The target is dynein light chain from Heterotrichida.

Target sequence: MMDSESDSEENKQSSSKEDMKNARIHSSDFSKAMEAKAVKYSMEAMGKGKMDKDCASYIKSKVDNDPEFNDGSIGAWQVIVGKSFAASLTYHTNFMMFFDLIKQRRTILIFKTQ

Starting minibinder sequence: SLYIEFRPLRDLAEARRVAAELAREHPDHDVTASELPPGEDIASFLSDLTEQPDVVEVIVDISAGGGPPVAVVLRRR

Modelled complex:
Amino acid sequence: MMDSESDSEENKQSSSKEDMKNARIHSSDFSKAMEAKAVKYSMEAMGKGKMDKDCASYIKSKVDNDPEFNDGSIGAWQVIVGKSFAASLTYHTNFMMFFDLIKQRRTILIFKTQ
Amino acid sequence: SLYIEFRPLRDLAEARRVAAELAREHPDHDVTASELPPGEDIASFLSDLTEQPDVVEVIVDISAGGGPPVAVVLRRR
């Protein structure tokens, strides 16, 4: 089975499209690029961490260190990982992405407190 | 499963009014209003609630306003 590719740009886009098939987005204030990264980091976390809190810590670390998520504004990224929960925001000024990873049967909420 | 609502709550008094209204609407639940513990971040607070099977809804203020964050928690009896 040929999993390696000679075109890394095309592989990144194809891998991102495949990752997004594993995501059910309930609500999002993120750009499409941020959404793809959030899903990628979340899938990486599930492959490394065994507990939901370890997965949440991994995702937070990746987002905190990603320039695309950090424009110098105040606030802190927060991540919740669980088997199932629903969330809604009344605020229009918070950055939030709320989604499921379908194969992992996990719900992720990423948001920035102000 | 838990439902999390992120909604502005100015202070504990407003959280208590919301809790009283919810208690009337949900007589089979215990509804509490509280300030978040000092030094505890909101994600840790919410993560703990997601692990409690009797907790069905939480309303939490995440604004950086002039007081401690407040929450309203609904628990099934």

All structures and binding effects described here are computed, not measured.

Predicted binding by the A64V variant resembles that of the parent sequence, here the starting design. The binder's loop residue Ala64 has no lasting contact with the target, while valine reaches target Gln114. Touching this terminal residue appears to add little, and Ala64 stays.

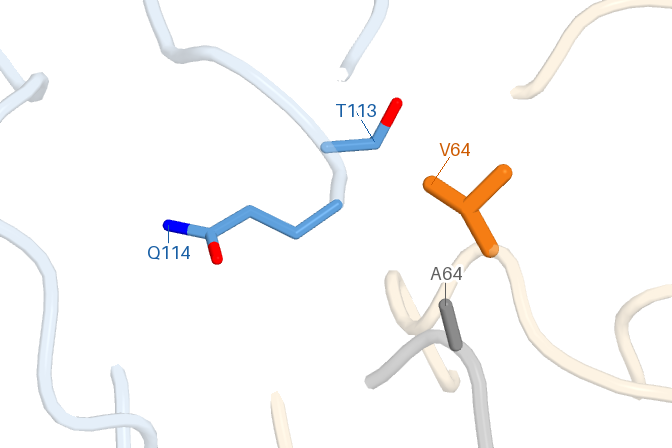
A64V, with the old side chain in gray, the new in orange, and target Thr113 and Gln114 in blue. Throughout, dashed lines are the polar contacts of just the one model drawn; the text counts only contacts that most of the models share.

With Y3A, the binder is expected to bind as before. Tyr3, on the binder's first strand, lies against target Ala86, Ala87 and Ser88 and hydrogen-bonds to Ser88. Alanine only grazes Ala86, and binder Phe6 and Arg7 lose contacts with target Tyr91. The ring at position 3 thus seems dispensable, but removing it brings no gain, and it is kept.

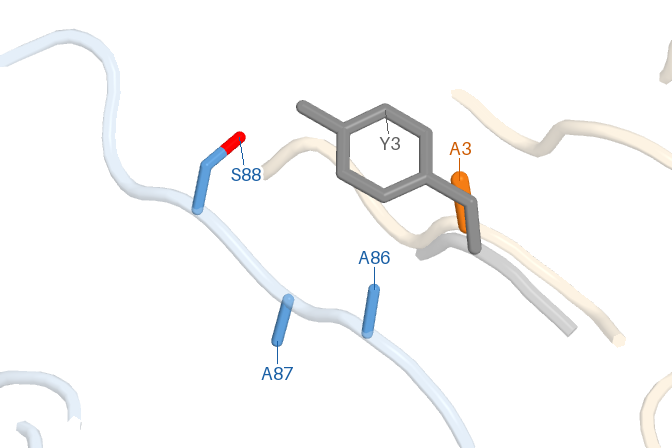
Y3A beside target Ala86, Ala87 and Ser88.

Modelled affinity after the paired substitutions A43N and I62V is improved. On the binder's second helix, Ala43 rests against target Gln78, whereas asparagine meets Ala56 and hydrogen-bonds to the Val79 backbone. In the binder's loop, Val62 keeps isoleucine's backbone hydrogen bond to target Tyr91 and its packing with Tyr91 and Phe111, and adds Gln78. This comparison alone cannot divide the credit, and both substitutions enter the parent sequence.

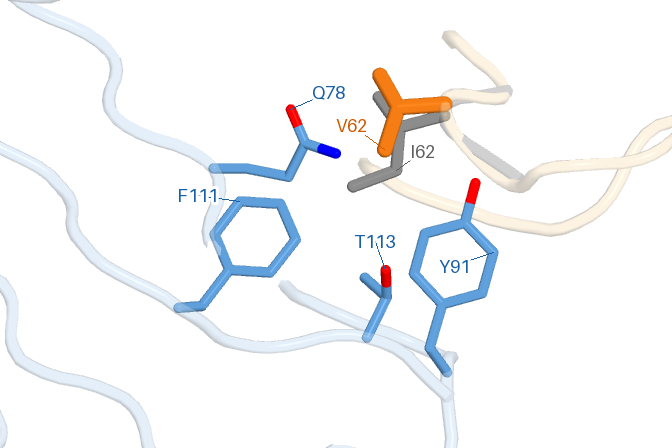
I62V near target Gln78, Tyr91, Phe111 and Thr113, with the old binder laid onto the new pose.

Against the target, the F6M variant is predicted to perform worse than the parent sequence. Binder Phe6 sits among target Ile80, Leu89, Tyr91, Leu109 and Phe111, with its backbone paired to Ser88 and Thr90. Methionine keeps these partners, though binder Tyr3 loses its contact with target Ala87 and its hydrogen bond to Ser88. A rigid aromatic ring probably fills this hydrophobic pocket better than a flexible chain, and Phe6 stays.

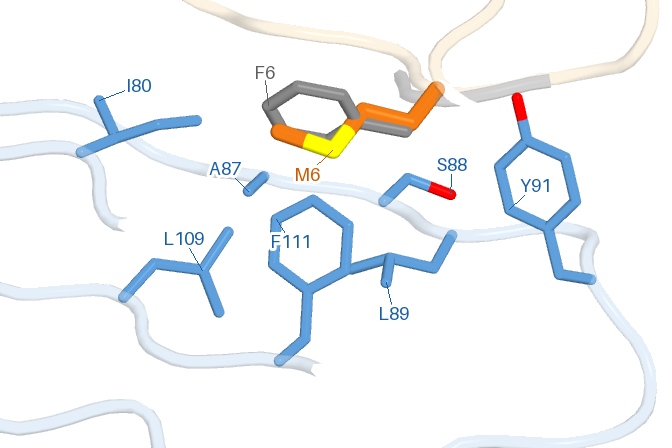
F6M among target Ile80, Leu89, Tyr91, Leu109 and Phe111.

Computed binding by the variant combining I4V and S63D is close to that of the parent sequence. Binder Val4 preserves the backbone hydrogen bonds to target Ala86 and Ser88 but loses isoleucine's packing against Phe85. Binder Asp63 gives up serine's packing and backbone hydrogen bond with target Tyr91, merely brushing that residue, Thr113 and Gln114. The pair is tolerated, perhaps because the strand pairing survives, but neither substitution is adopted.

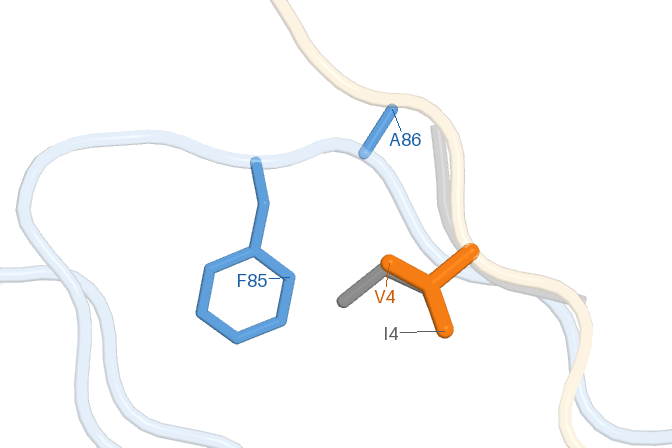
I4V beside target Phe85 and Ala86.

Carrying N43A, the binder is predicted to bind much as it did. Alanine gives up asparagine's contact with target Ala56 and its hydrogen bond to the Val79 backbone, and only skims Val79 and Ile80. Since this variant differs from the start by I62V alone, the earlier gain probably comes mainly from Val62. The parent sequence retains Asn43.

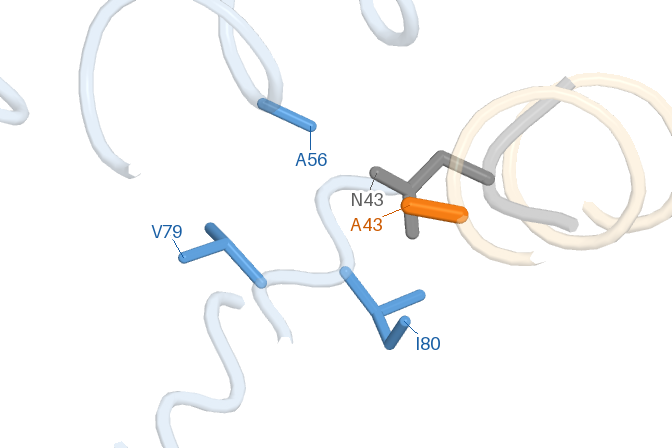
N43A near target Ala56, Val79 and Ile80.

Predicted affinity after F6S is reduced. Of the target side chains surrounding phenylalanine, serine reaches only Leu89, and its backbone stays paired with Ser88 but not Thr90. Among other losses, binder Val62 no longer hydrogen-bonds to target Tyr91. New contacts from binder Ile4 and Glu51 apparently cannot make up for a vacated pocket, and the substitution is dropped.

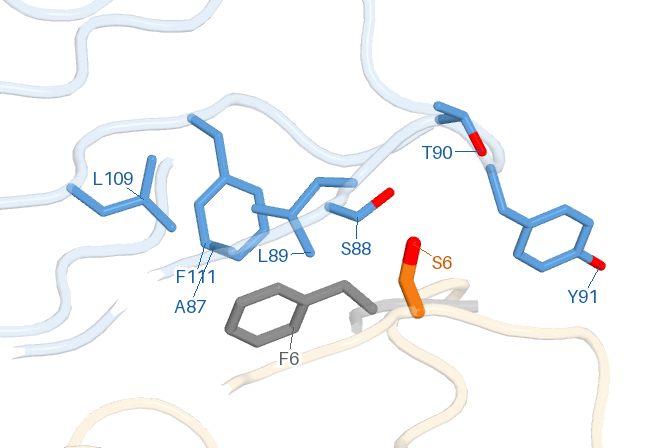
F6S with target Leu89, Thr90, Tyr91, Leu109 and Phe111.

The E5D variant performs better than the parent sequence in the predictions. At this position on the binder's first strand, glutamate and aspartate both make only glancing contact with target Ser88 and Thr90, and binder Tyr3 loses its hydrogen bond to Ser88. The side chain is shorter with the same charge, but the contacts do not explain the gain. Asp5 is carried forward.

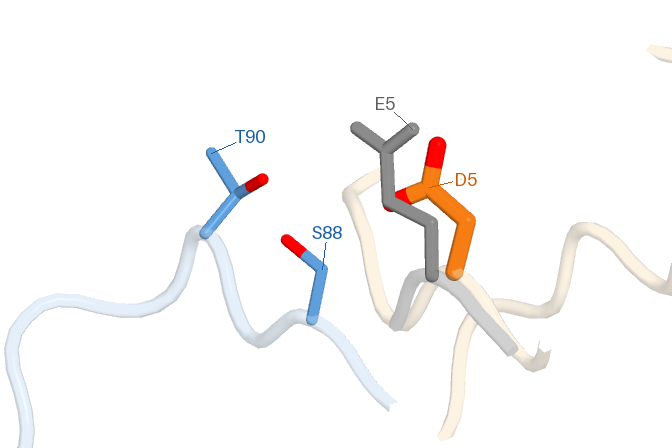
E5D beside target Ser88 and Thr90.

Modelled binding by the I4T variant trails that of the parent sequence by a wide margin. Binder Ile4 lies against target Phe85 and pairs with the backbones of Ala86 and Ser88, whereas threonine holds no stable contact. The pose shifts: binder Leu2 and Phe6 also lose backbone hydrogen bonds, and binder Val58 and Val60 pair with target Ala86 instead. Because the similarly sized valine is tolerated alongside S63D, threonine's polar hydroxyl is the likelier cause than its size. Ile4 stays.

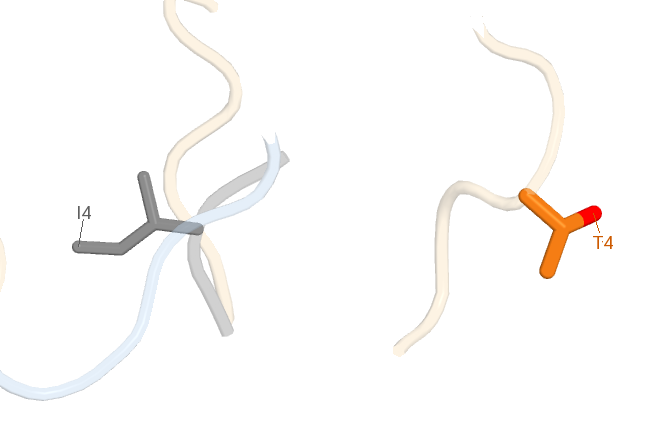
I4T, with the old binder laid onto the new pose and no target residue close enough to draw.

With S63T, the binder is expected to engage the target as before. Binder Ser63 touches target Tyr91, and threonine, larger by a methyl group, also reaches Thr113. As at position 64, extra contact with the end of the target chain seems to matter little, and Ser63 remains.

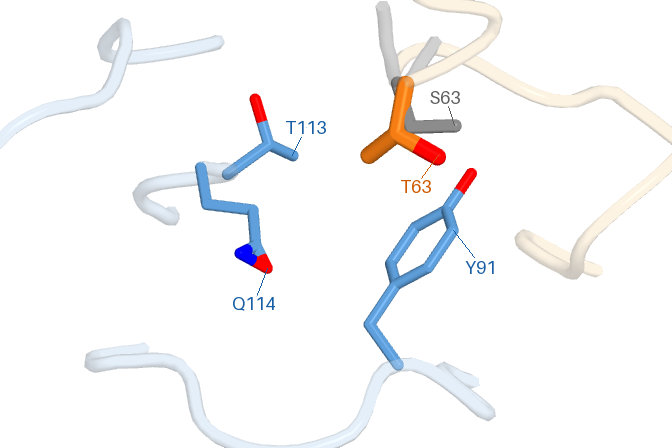
S63T near target Tyr91, Thr113 and Gln114.

Computed affinity after N43G is improved. Binder Asn43 here contacts and hydrogen-bonds to target Gln78 and the Val79 backbone, while glycine only grazes that surface. Nearby, however, binder Ser44 gains hydrogen bonds to target Ser57 and the Lys53 backbone, and binder Asp48 settles against Lys53. Removing the side chain may let the helix seat more closely, which even alanine's methyl group might prevent. Gly43 joins the parent sequence.

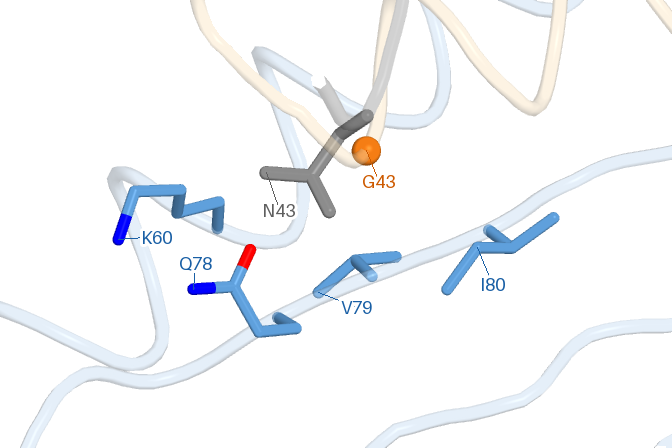
N43G with target Lys60, Gln78, Val79 and Ile80.

Against the target, the L2F variant is predicted to fare worse than the parent sequence. Binder Leu2 pairs through its backbone with target Ala86, and phenylalanine keeps that bond while adding contact with Phe85. Meanwhile, binder Thr50 loses its packing with target Phe85, as does binder Ser44 with target Lys53. The new ring may compete with the binder's own helix for space, and Leu2 is retained.

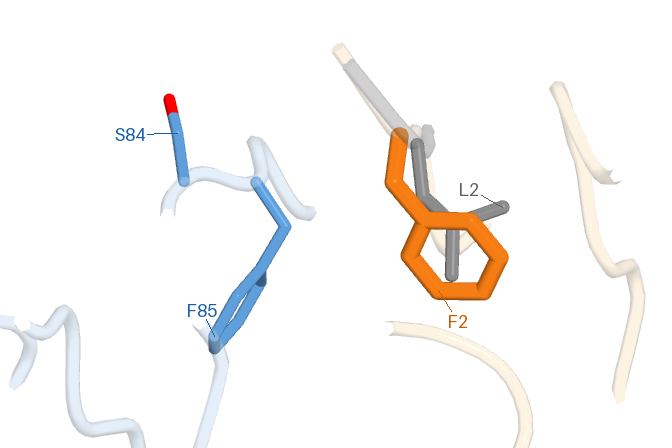
L2F beside target Ser84 and Phe85.

Predicted binding by the V62P variant resembles that of the parent sequence. Proline keeps valine's packing with target Tyr91, Phe111 and Thr113 but lacks its backbone hydrogen bond to Tyr91. Binder Ile4 gains contact with target Ala87, while binder Ser44 loses its bond to target Lys53. Compact nonpolar packing may matter more at position 62 than the hydrogen bond. Val62 stays.

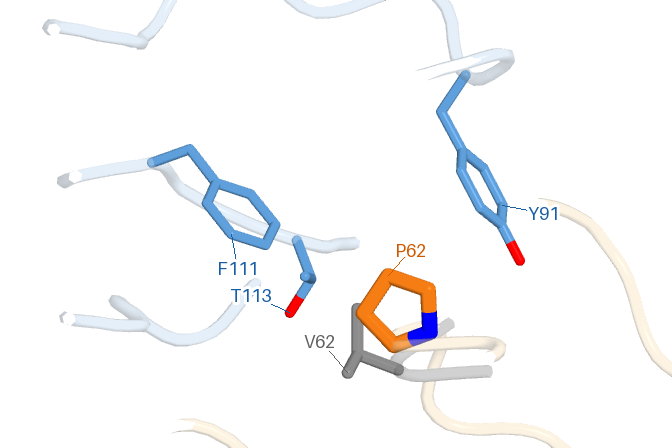
V62P against target Tyr91, Phe111 and Thr113.

With S47H, the binder is expected to bind far less readily. Binder Ser47 fits against target Asp52 and Lys53 and hydrogen-bonds to the Val81 backbone. Histidine keeps the Asp52 and Val81 interactions but loses Lys53, and the contacts that binder Ser44 and Asp48 gained with Gly43 disappear. The bulky ring plausibly props the helix away from the target, and the substitution is discarded.

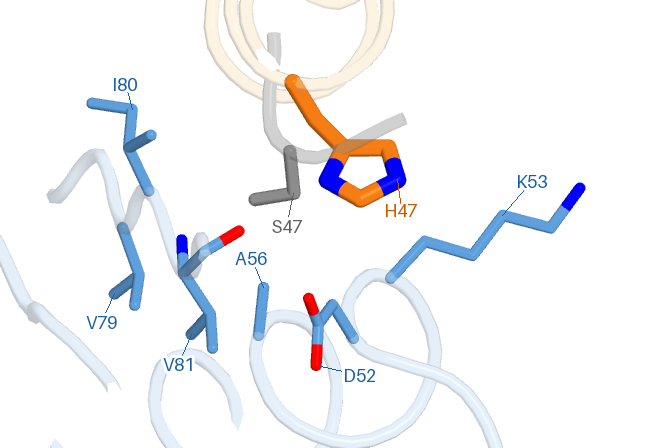
S47H among target Asp52, Lys53, Ala56 and Val81.

Modelled affinity after D48E is essentially unchanged. Either acidic residue on the binder's helix rests against the positively charged target Lys53, so the contact seems to accommodate the extra length. Asp48 is kept.

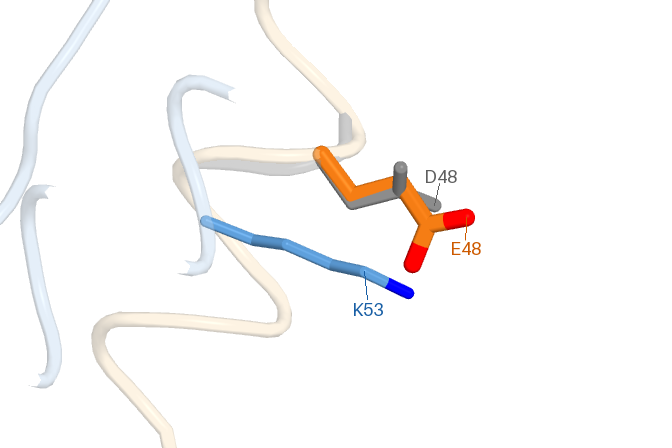
D48E beside target Lys53.

The variant combining I4P and V62H is predicted to perform far worse than the parent sequence. It cannot be placed reliably on the target, so it has no contacts to compare with those of binder Ile4 and Val62. Proline lacks the amide hydrogen needed for full strand pairing with target Ala86 and Ser88, and histidine may crowd target Tyr91, Phe111 and Thr113. Either or both could be responsible, and neither is adopted.

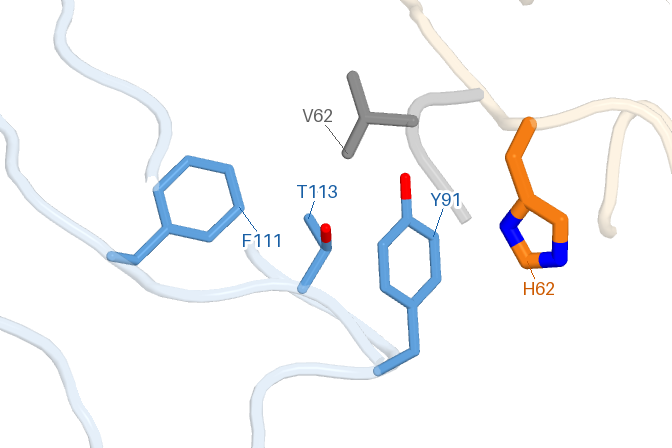
V62H near target Tyr91, Phe111 and Thr113, with the variant laid onto the earlier design's pose.

The best design differs from the start by E5D, A43G and I62V. It is predicted to bind far better than the starting design, and its interface is modelled with confidence.

Final sequence: SLYIDFRPLRDLAEARRVAAELAREHPDHDVTASELPPGEDIGSFLSDLTEQPDVVEVIVDVSAGGGPPVAVVLRRR

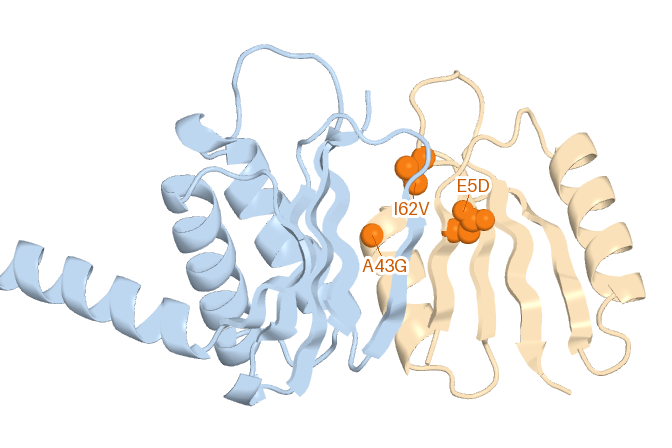
The final complex, with the target in pale blue, the binder in pale orange and side chains that differ from the start as orange spheres.

The predictions favor a binder whose first strand pairs with target Ala86, Ser88 and Thr90 through the backbone at positions 2, 4 and 6. Binder position 6 does best with phenylalanine in the pocket lined by target Ile80, Leu89, Tyr91, Leu109 and Phe111, where methionine and serine fall short. Binder position 4 favors a branched nonpolar residue, so threonine is best avoided and proline is suspect. Leucine is preferred to phenylalanine at position 2, and aspartate to glutamate at position 5, the latter for no evident reason.

On the binder's second helix, the predictions favor small residues, with glycine at 43 and serine rather than histidine at 47. These appear to let Ser44 and an acidic residue at 48 reach the target helix bearing Lys53 and Ser57. In the binder's loop, a compact nonpolar residue at 62 suits target Tyr91 and Phe111, while the substitutions tried at binder positions 3, 63 and 64 make little predicted difference.